# Side-chain swaps in a minibinder against ComF operon protein 2

The target was ComF operon protein 2 from Sporolactobacillus.

Target sequence: MIIHNMMEDAVKDILEKQWGNLSISCYCSECKMDVLAMSLNRLKPHYIRNRAGMMYTKANLMTEQSRATILTAIVESSKVVSAHPCHR

Starting binder sequence: MSEVEQLVAFMEKLLKNFSYSEKAQVLRMLINELKDEGLEEFAEAIAKMLKKVEEEDKAEQSQ

Predicted starting complex, target first:
């Protein structure tokens, strides 16, 4: 039995689209992954097991409010990564 | 309350403790997302919020 956190897909998609618009001290792939990980840890996970749950959760994650919440987590995480980049 | 008005109210609550710079960054990124999805009415409402944030920032700097 496999479960999946749908927030991983949603946050990754938005971060990839907005990465160039993000104000961050370093744009390397390691810093991007740090922002992704921190953003996921700031957000409630949405675990699913089956296809019906996937369709329901996906619809909820595509709302304008969900996008705003994800963007806010990304901006907050980018401030932390900018202050403490782990790859130096 | 309309869906547009609901988003505006949600954003004001979501960003209440953010600096003007942080608010502006989130609002600009959200406008881009909404325009990419073809949600122009939502994007226009958020653009008005951004303009208000910029005006409040300028007014505060004048004091």
């Amino acid at each position: 039995m496999i479960i999946h956190n749908m927030m991983e897909d949603a946050v990754k998609d938005i971060l990839e689209k907005q990465w160039g618009n993000l104000s961050i001290s370093c744009y390397c792939s390691e810093c991007k992954m740090d922002v992704l990980a921190m953003s996921l840890n700031r957000l409630k996970p949405h675990y699913i097991r089956n296809r019906a749950g996937m369709m329901y959760t996906k619809a909820n994650l595509m709302t304008e409010q969900s996008r705003a919440t994800i963007l806010t987590a990304i901006v907050e995480s980018s401030k932390v990564v900018s202050a403490h980049p782990c790859h130096r | 309350m309309s869906e547009v008005e609901q988003l505006v109210a949600f954003m004001e609550k979501l960003l209440k403790n953010f600096s003007y710079s942080e608010k502006a960054q989130v609002l600009r990124m959200l406008i881009n997302e909404l325009k990419d999805e073809g949600l122009e009415e939502f994007a226009e409402a958020i653009a008005k919020m951004l303009k208000k944030v910029e005006e409040e920032d300028k007014a505060e700097q004048s004091q």

All structures and binding effects described here were predicted by computation, and none was measured experimentally.

## Step 1: Glu33Arg and Glu37Met

In the binder's second helix, Glu33 hydrogen-bonded to target Gln18 and formed a salt bridge with Arg67, while Glu37 paired with target Lys17 and Arg67. Swapping them for arginine and methionine gave a far poorer predicted binder than the starting design. The variant could not be placed reliably on the target, possibly because two acidic partners of a basic patch had gone at once.

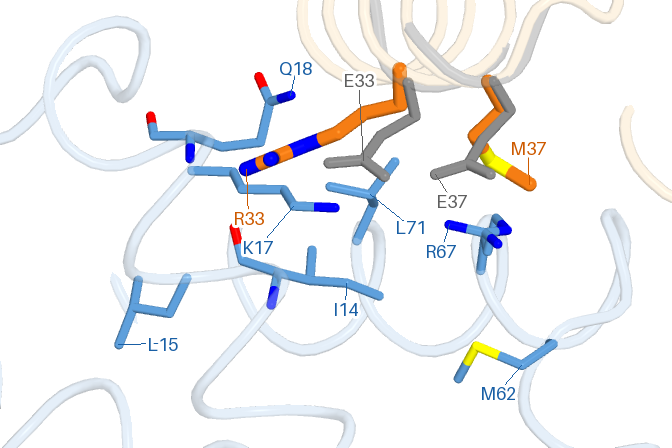
Glu33Arg and Glu37Met overlaid on the earlier pose near target Lys17, Gln18 and Arg67, with old side chains gray, new ones orange and target residues blue. Only one of the repeated predictions is pictured each time, with dashes for its possible hydrogen bonds; some don't hold up in repeat predictions, and the text doesn't count them.

## Step 2: Glu37Arg

Binder Glu37, the partner of target Lys17 and Arg67, was changed alone to arginine. This variant outperformed the starting design in silico and was carried forward. Arg37 formed a salt bridge with target Glu64 and lay against Arg67, and the backbone of binder Met29 gained a hydrogen bond to target Gln18. The new pairing probably outweighed the repulsion between the arginines.

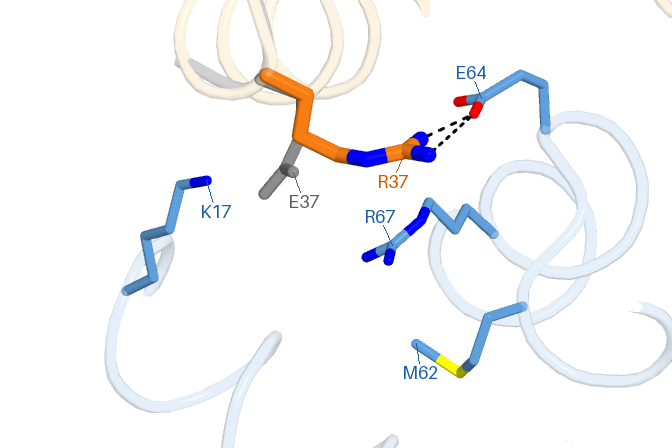
Glu37Arg with target Lys17, Glu64 and Arg67.

## Step 3: Glu33Phe

Phenylalanine replaced binder Glu33, which now paired with target Lys17 and Arg67 and hydrogen-bonded to Gln18. The predicted effect was strongly negative, and no dependable binding mode emerged. An aromatic ring cannot reproduce those bonds, which suggested that this polar patch was poorly suited to hydrophobic bulk.

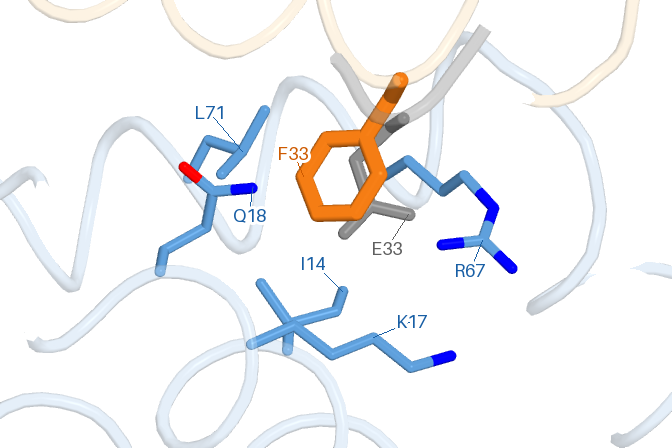
Glu33Phe with target Lys17, Gln18 and Arg67.

## Step 4: Phe10Leu and Met29Phe

Binder Phe10, which rested on target Gln65, became leucine, and binder Met29, which touched target Gln18, Leu22 and Leu71, became phenylalanine. The pair greatly underperformed the best design so far in silico, leaving the binder's position uncertain. Either lost surface at position 10 or a rigid ring crowding position 29 could have been responsible.

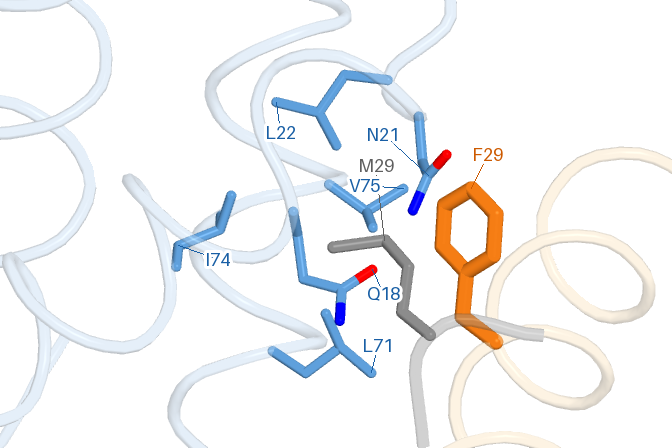
Met29Phe with target Gln18, Leu22 and Leu71.

## Step 5: Phe10Glu, Glu22Asp and Asp36Lys

Before these swaps, binder Phe10 lay against target Gln65, and binder Glu22 and Asp36 formed salt bridges with target Lys79 and Lys17, respectively. The result was a much poorer predicted binder, with no trustworthy model of the complex. Lys36 may have repelled target Lys17, or burying a charge at position 10 may have been costly, but the effects were inseparable.

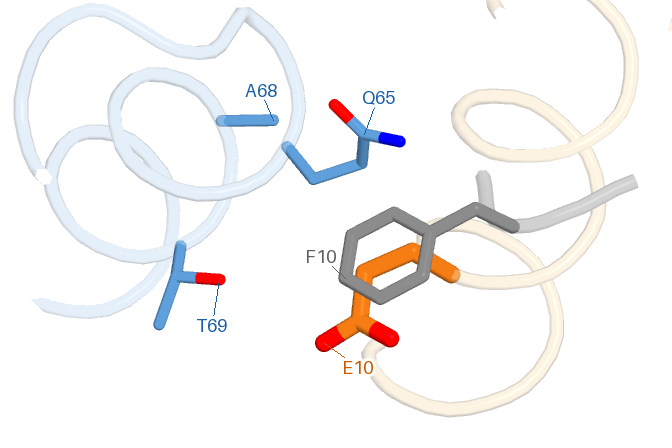
Phe10Glu with target Gln65, Ala68 and Thr69.

## Step 6: Gln25Trp

Binder Gln25, in contact with target Val75, was enlarged to tryptophan. The variant underperformed by a wide margin in silico. Trp25 touched target Asn21, Leu22 and Val75 and hydrogen-bonded to the Asn21 backbone, but binder Met29 lost its hydrogen bond to target Gln18 and its packing against Leu22. The large ring apparently made its contacts at a neighbor's expense.

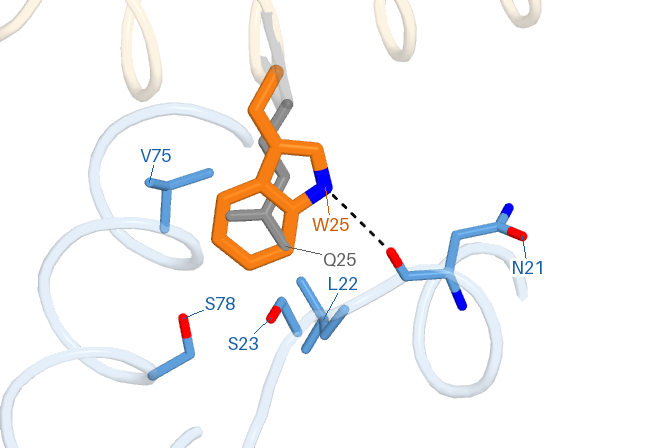
Gln25Trp with target Asn21, Leu22 and Val75.

## Step 7: Gln6Asn and Phe10Ser

Two side chains in the binder's first helix were shortened: Gln6, which grazed target Gln65, and Phe10, which rested on it. The predicted effect was sharply negative, and the binding mode was unresolved. Every variant lacking Phe10 had fared similarly, suggesting that the ring mattered, although it had not been swapped alone.

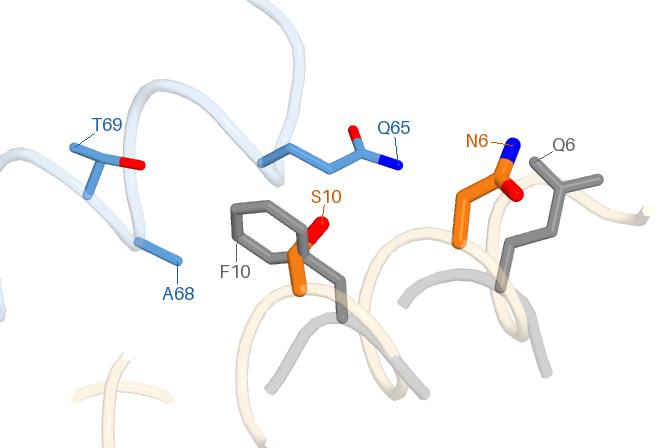
Phe10Ser and Gln6Asn with target Gln65, Ala68 and Thr69.

## Step 8: Gln25Ala

Binder Gln25, still against target Val75, was trimmed to alanine. Predicted binding was essentially unchanged, and glutamine was retained. Ala25 scarcely reached Val75, and binder Met29 lost its hydrogen bond to target Gln18. Both contacts therefore seemed dispensable, making bulk the likelier explanation for the tryptophan result.

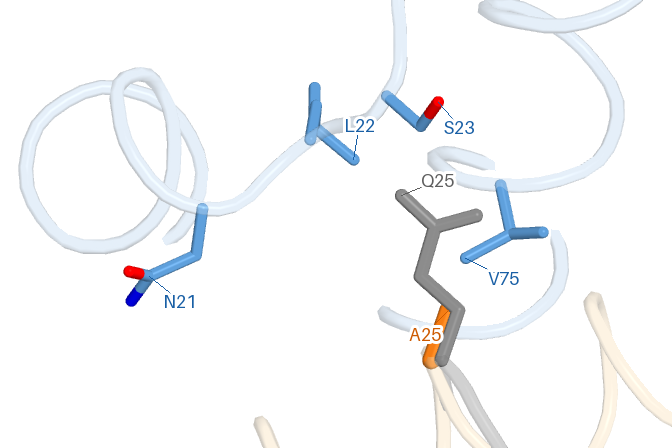
Gln25Ala with target Asn21, Leu22 and Val75.

## Step 9: Leu7Met, Met29Leu and Phe42Met

Of the binder residues swapped here, Leu7 touched target Glu64 and Gln65, Met29 touched target Gln18, Leu22 and Leu71, and Phe42, in the third helix, no longer made a consistent contact. The combination was a better predicted binder and became the best design so far.

Met7 kept the same partners, Leu29 met target Gln18, Asn21 and Leu71, and Met42 reached target Glu64. Flexible methionines may have settled more easily around Glu64, but no single swap could be credited.

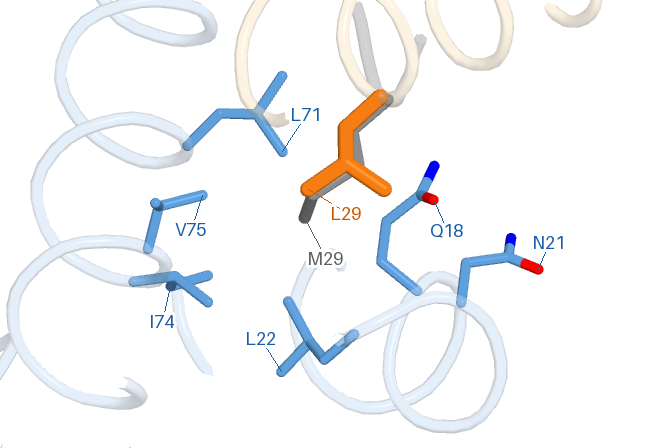
Met29Leu with target Gln18, Asn21 and Leu71.

## Step 10: Leu14Pro, Glu22Asp and Met42Gln

These swaps replaced binder Leu14, which lay on target Ala68 and Thr72, Glu22, which paired with target Lys79, and Met42, which touched target Glu64. Together they underperformed severely in silico. Asp22 kept the salt bridge, but Pro14 only brushed Thr72, Gln42 hardly reached Glu64, and binder Met7 lost target Gln65. Proline lacks a backbone amide hydrogen and plausibly distorted the first helix, though the other swaps may have contributed.

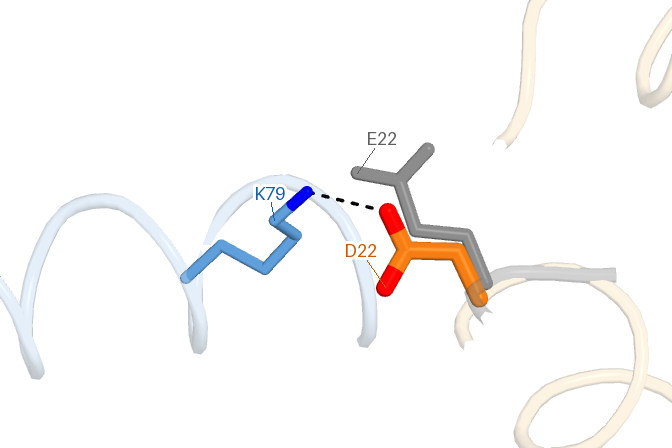
Glu22Asp with target Lys79.

## Step 11: Leu14Met and Leu39Lys

Binder Leu14, over target Ala68 and Thr72, became methionine, while Leu39, a binder loop residue against target Glu64, became lysine. The predicted effect was positive, and both swaps were kept. Met14 added target Thr69 to its contacts, Lys39 stayed against Glu64 without forming a salt bridge, and binder Glu33 regained one with target Lys17. Broader packing, positive charge near Glu64 or the restored pairing could each have helped.

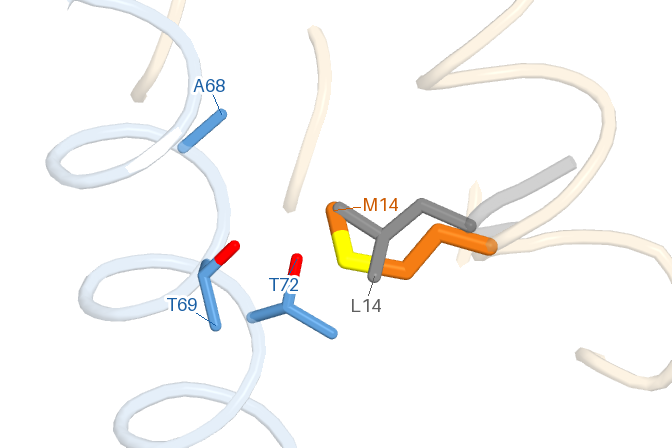
Leu14Met with target Ala68, Thr69 and Thr72.

## Step 12: Val26Thr and Glu33Ser

Hydroxyl-bearing residues replaced binder Val26, which touched target Thr72 and Val75, and binder Glu33, which paired with target Lys17. This made a poorer predicted binder. Thr26 contacted only Thr72, while Ser33 lost the salt bridge and merely grazed target Gln18. Either loss might have accounted for the decline.

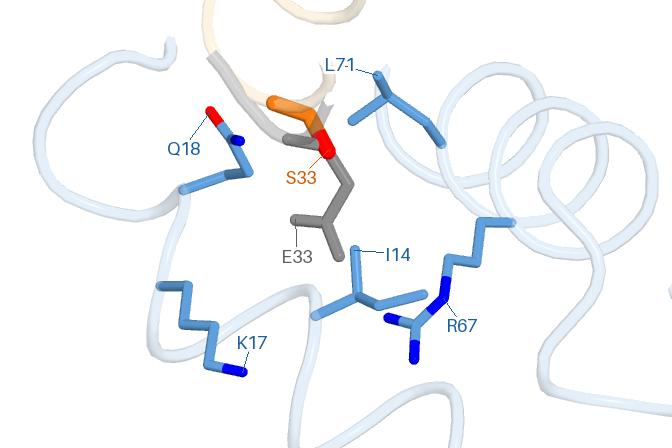
Glu33Ser with target Lys17, Gln18 and Arg67.

## Step 13: Val26Thr and Lys58Arg

The swap of binder Val26, beside target Thr72 and Val75, was combined with one at binder Lys58, which had no persistent target contact. The variant underperformed in silico. Thr26 again lost Val75 and Arg58 found no partner, pointing to position 26 as the probable cause.

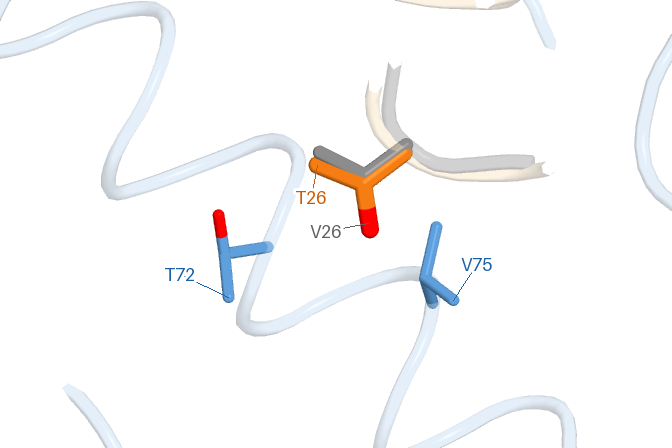
Val26Thr with target Thr72 and Val75.

## Step 14: Ala9Arg and Met14Leu

Binder Ala9, without a regular target contact, became arginine, and binder Met14, spanning target Ala68, Thr69 and Thr72, reverted to leucine. The predicted effect was about neutral, and neither swap was adopted. Arg9 stayed unengaged and Leu14 touched only Ala68. Unless Arg9 compensated, methionine's extra contacts were probably not the main source of the gain in step 11.

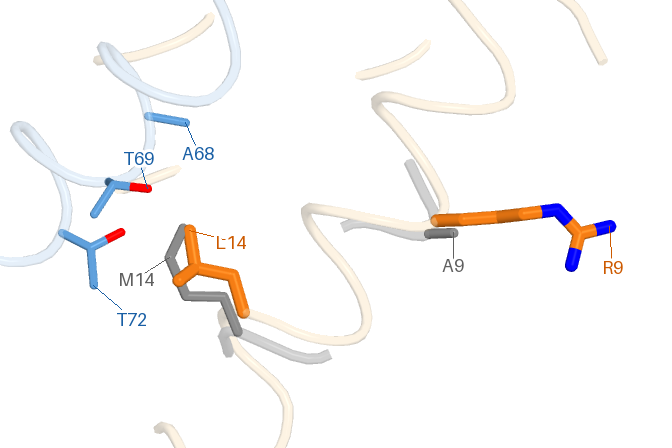
Met14Leu and Ala9Arg with target Ala68, Thr69 and Thr72.

## Step 15: Ala24Lys

Lysine replaced Ala24, a residue of the binder's second helix with no lasting target contact. The variant roughly matched the best design so far in silico and was not kept. Lys24 also lacked a partner, so its charge presumably lay too far away to matter.

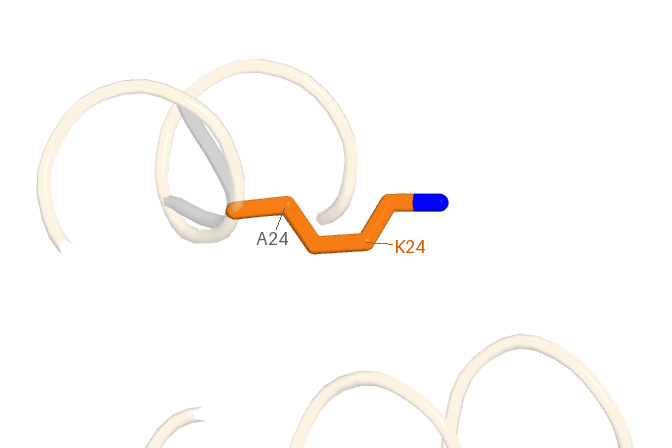
Ala24Lys, with no target residue near enough to be drawn.

## Step 16: Val26Thr

Binder Val26, against target Thr72 and Val75, was swapped alone for threonine. The predicted effect was negative. Thr26 kept Thr72 but lost Val75. Threonine resembles valine in shape but has a hydroxyl in place of one methyl group, which probably suited the nonpolar Val75 less well. This swap could thus explain steps 12 and 13, leaving the cost of Glu33Ser uncertain.

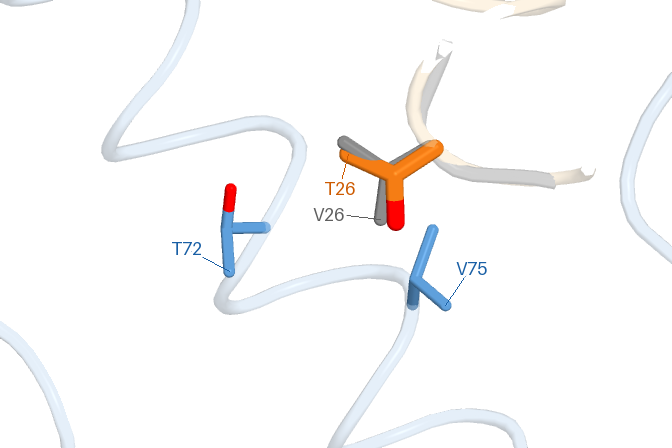
Val26Thr beside target Thr72 and Val75.

## Step 17: Met7Ile, Glu22Asp and Arg37Gln

Before these swaps, binder Met7 touched target Glu64, Gln65 and Ala68, binder Glu22 only skimmed target Val75 and Lys79, and binder Arg37 paired with target Glu64 alongside Arg67. The variant was a poorer predicted binder. Ile7 lost Ala68 and Gln37 retained only Arg67, whereas Asp22 formed a salt bridge with Lys79. One or both losses seemingly outweighed that gain.

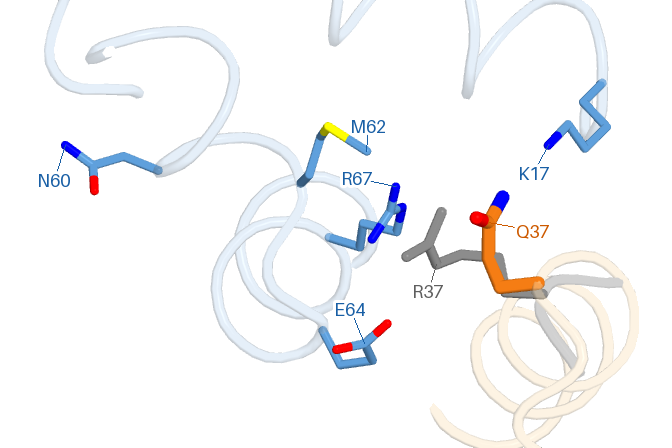
Arg37Gln with target Lys17, Glu64 and Arg67.

## Step 18: Met49Leu

Met49, in the binder's third helix and without a stable target contact, became leucine. The variant performed about equally in silico, and methionine stayed. Leu49 likewise did not engage the target, consistent with a conservative exchange outside the interface.

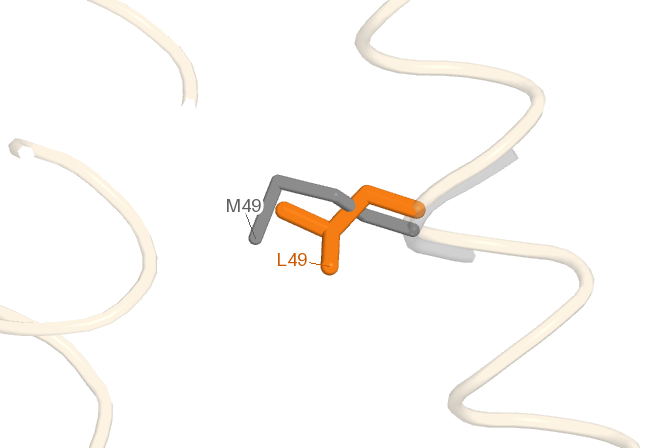
Met49Leu, with no target residue near enough to be drawn.

## The final design and the target's preferences

The best design overall came from step 11 and carried Leu7Met, Leu14Met, Met29Leu, Glu37Arg, Leu39Lys and Phe42Met. It was a far better predicted binder than the starting design, and its interface was modelled with confidence.

Final binder sequence: MSEVEQMVAFMEKMLKNFSYSEKAQVLRLLINELKDRGKEEMAEAIAKMLKKVEEEDKAEQSQ

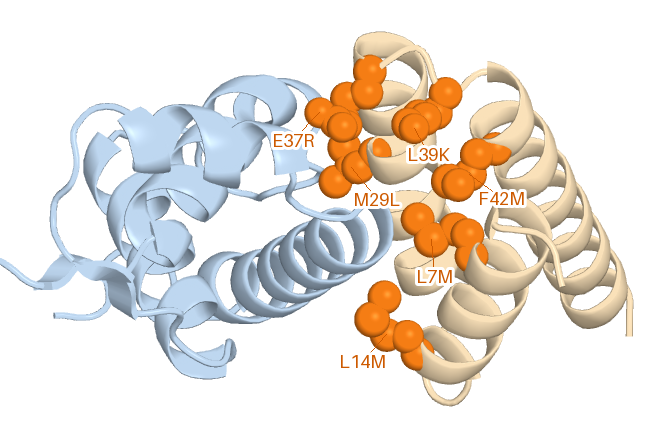
The whole final complex, with the target pale blue, the binder pale orange and side chains that differ from the start as orange spheres.

The predictions favored a hydrophobic binder face along the target helix from Glu64 to Glu76, formed by Met7, Phe10, Met11, Met14, Phe18, Val26, Leu29, Leu30 and Leu34. Binder position 26 preferred valine to polar threonine, position 14 accepted methionine or leucine, and position 10 appeared to prefer its aromatic ring, on the evidence of combined swaps. Positions 11, 18, 30 and 34 were never varied.

Around this face, the predictions favored complementary charge: arginine at binder position 37 for target Glu64, the only gain isolated by a single swap, and glutamate at binder position 33 for target Lys17. Binder Lys39 and Met42 also lay against Glu64, although each arrived with other swaps.

The clearest things to avoid were bulky aromatics at binder positions 25 and 33 and a hydroxyl at 26. Proline at 14 and removal of Phe10 were disfavored with less certainty, and the swaps tested away from the interface offered no predicted benefit.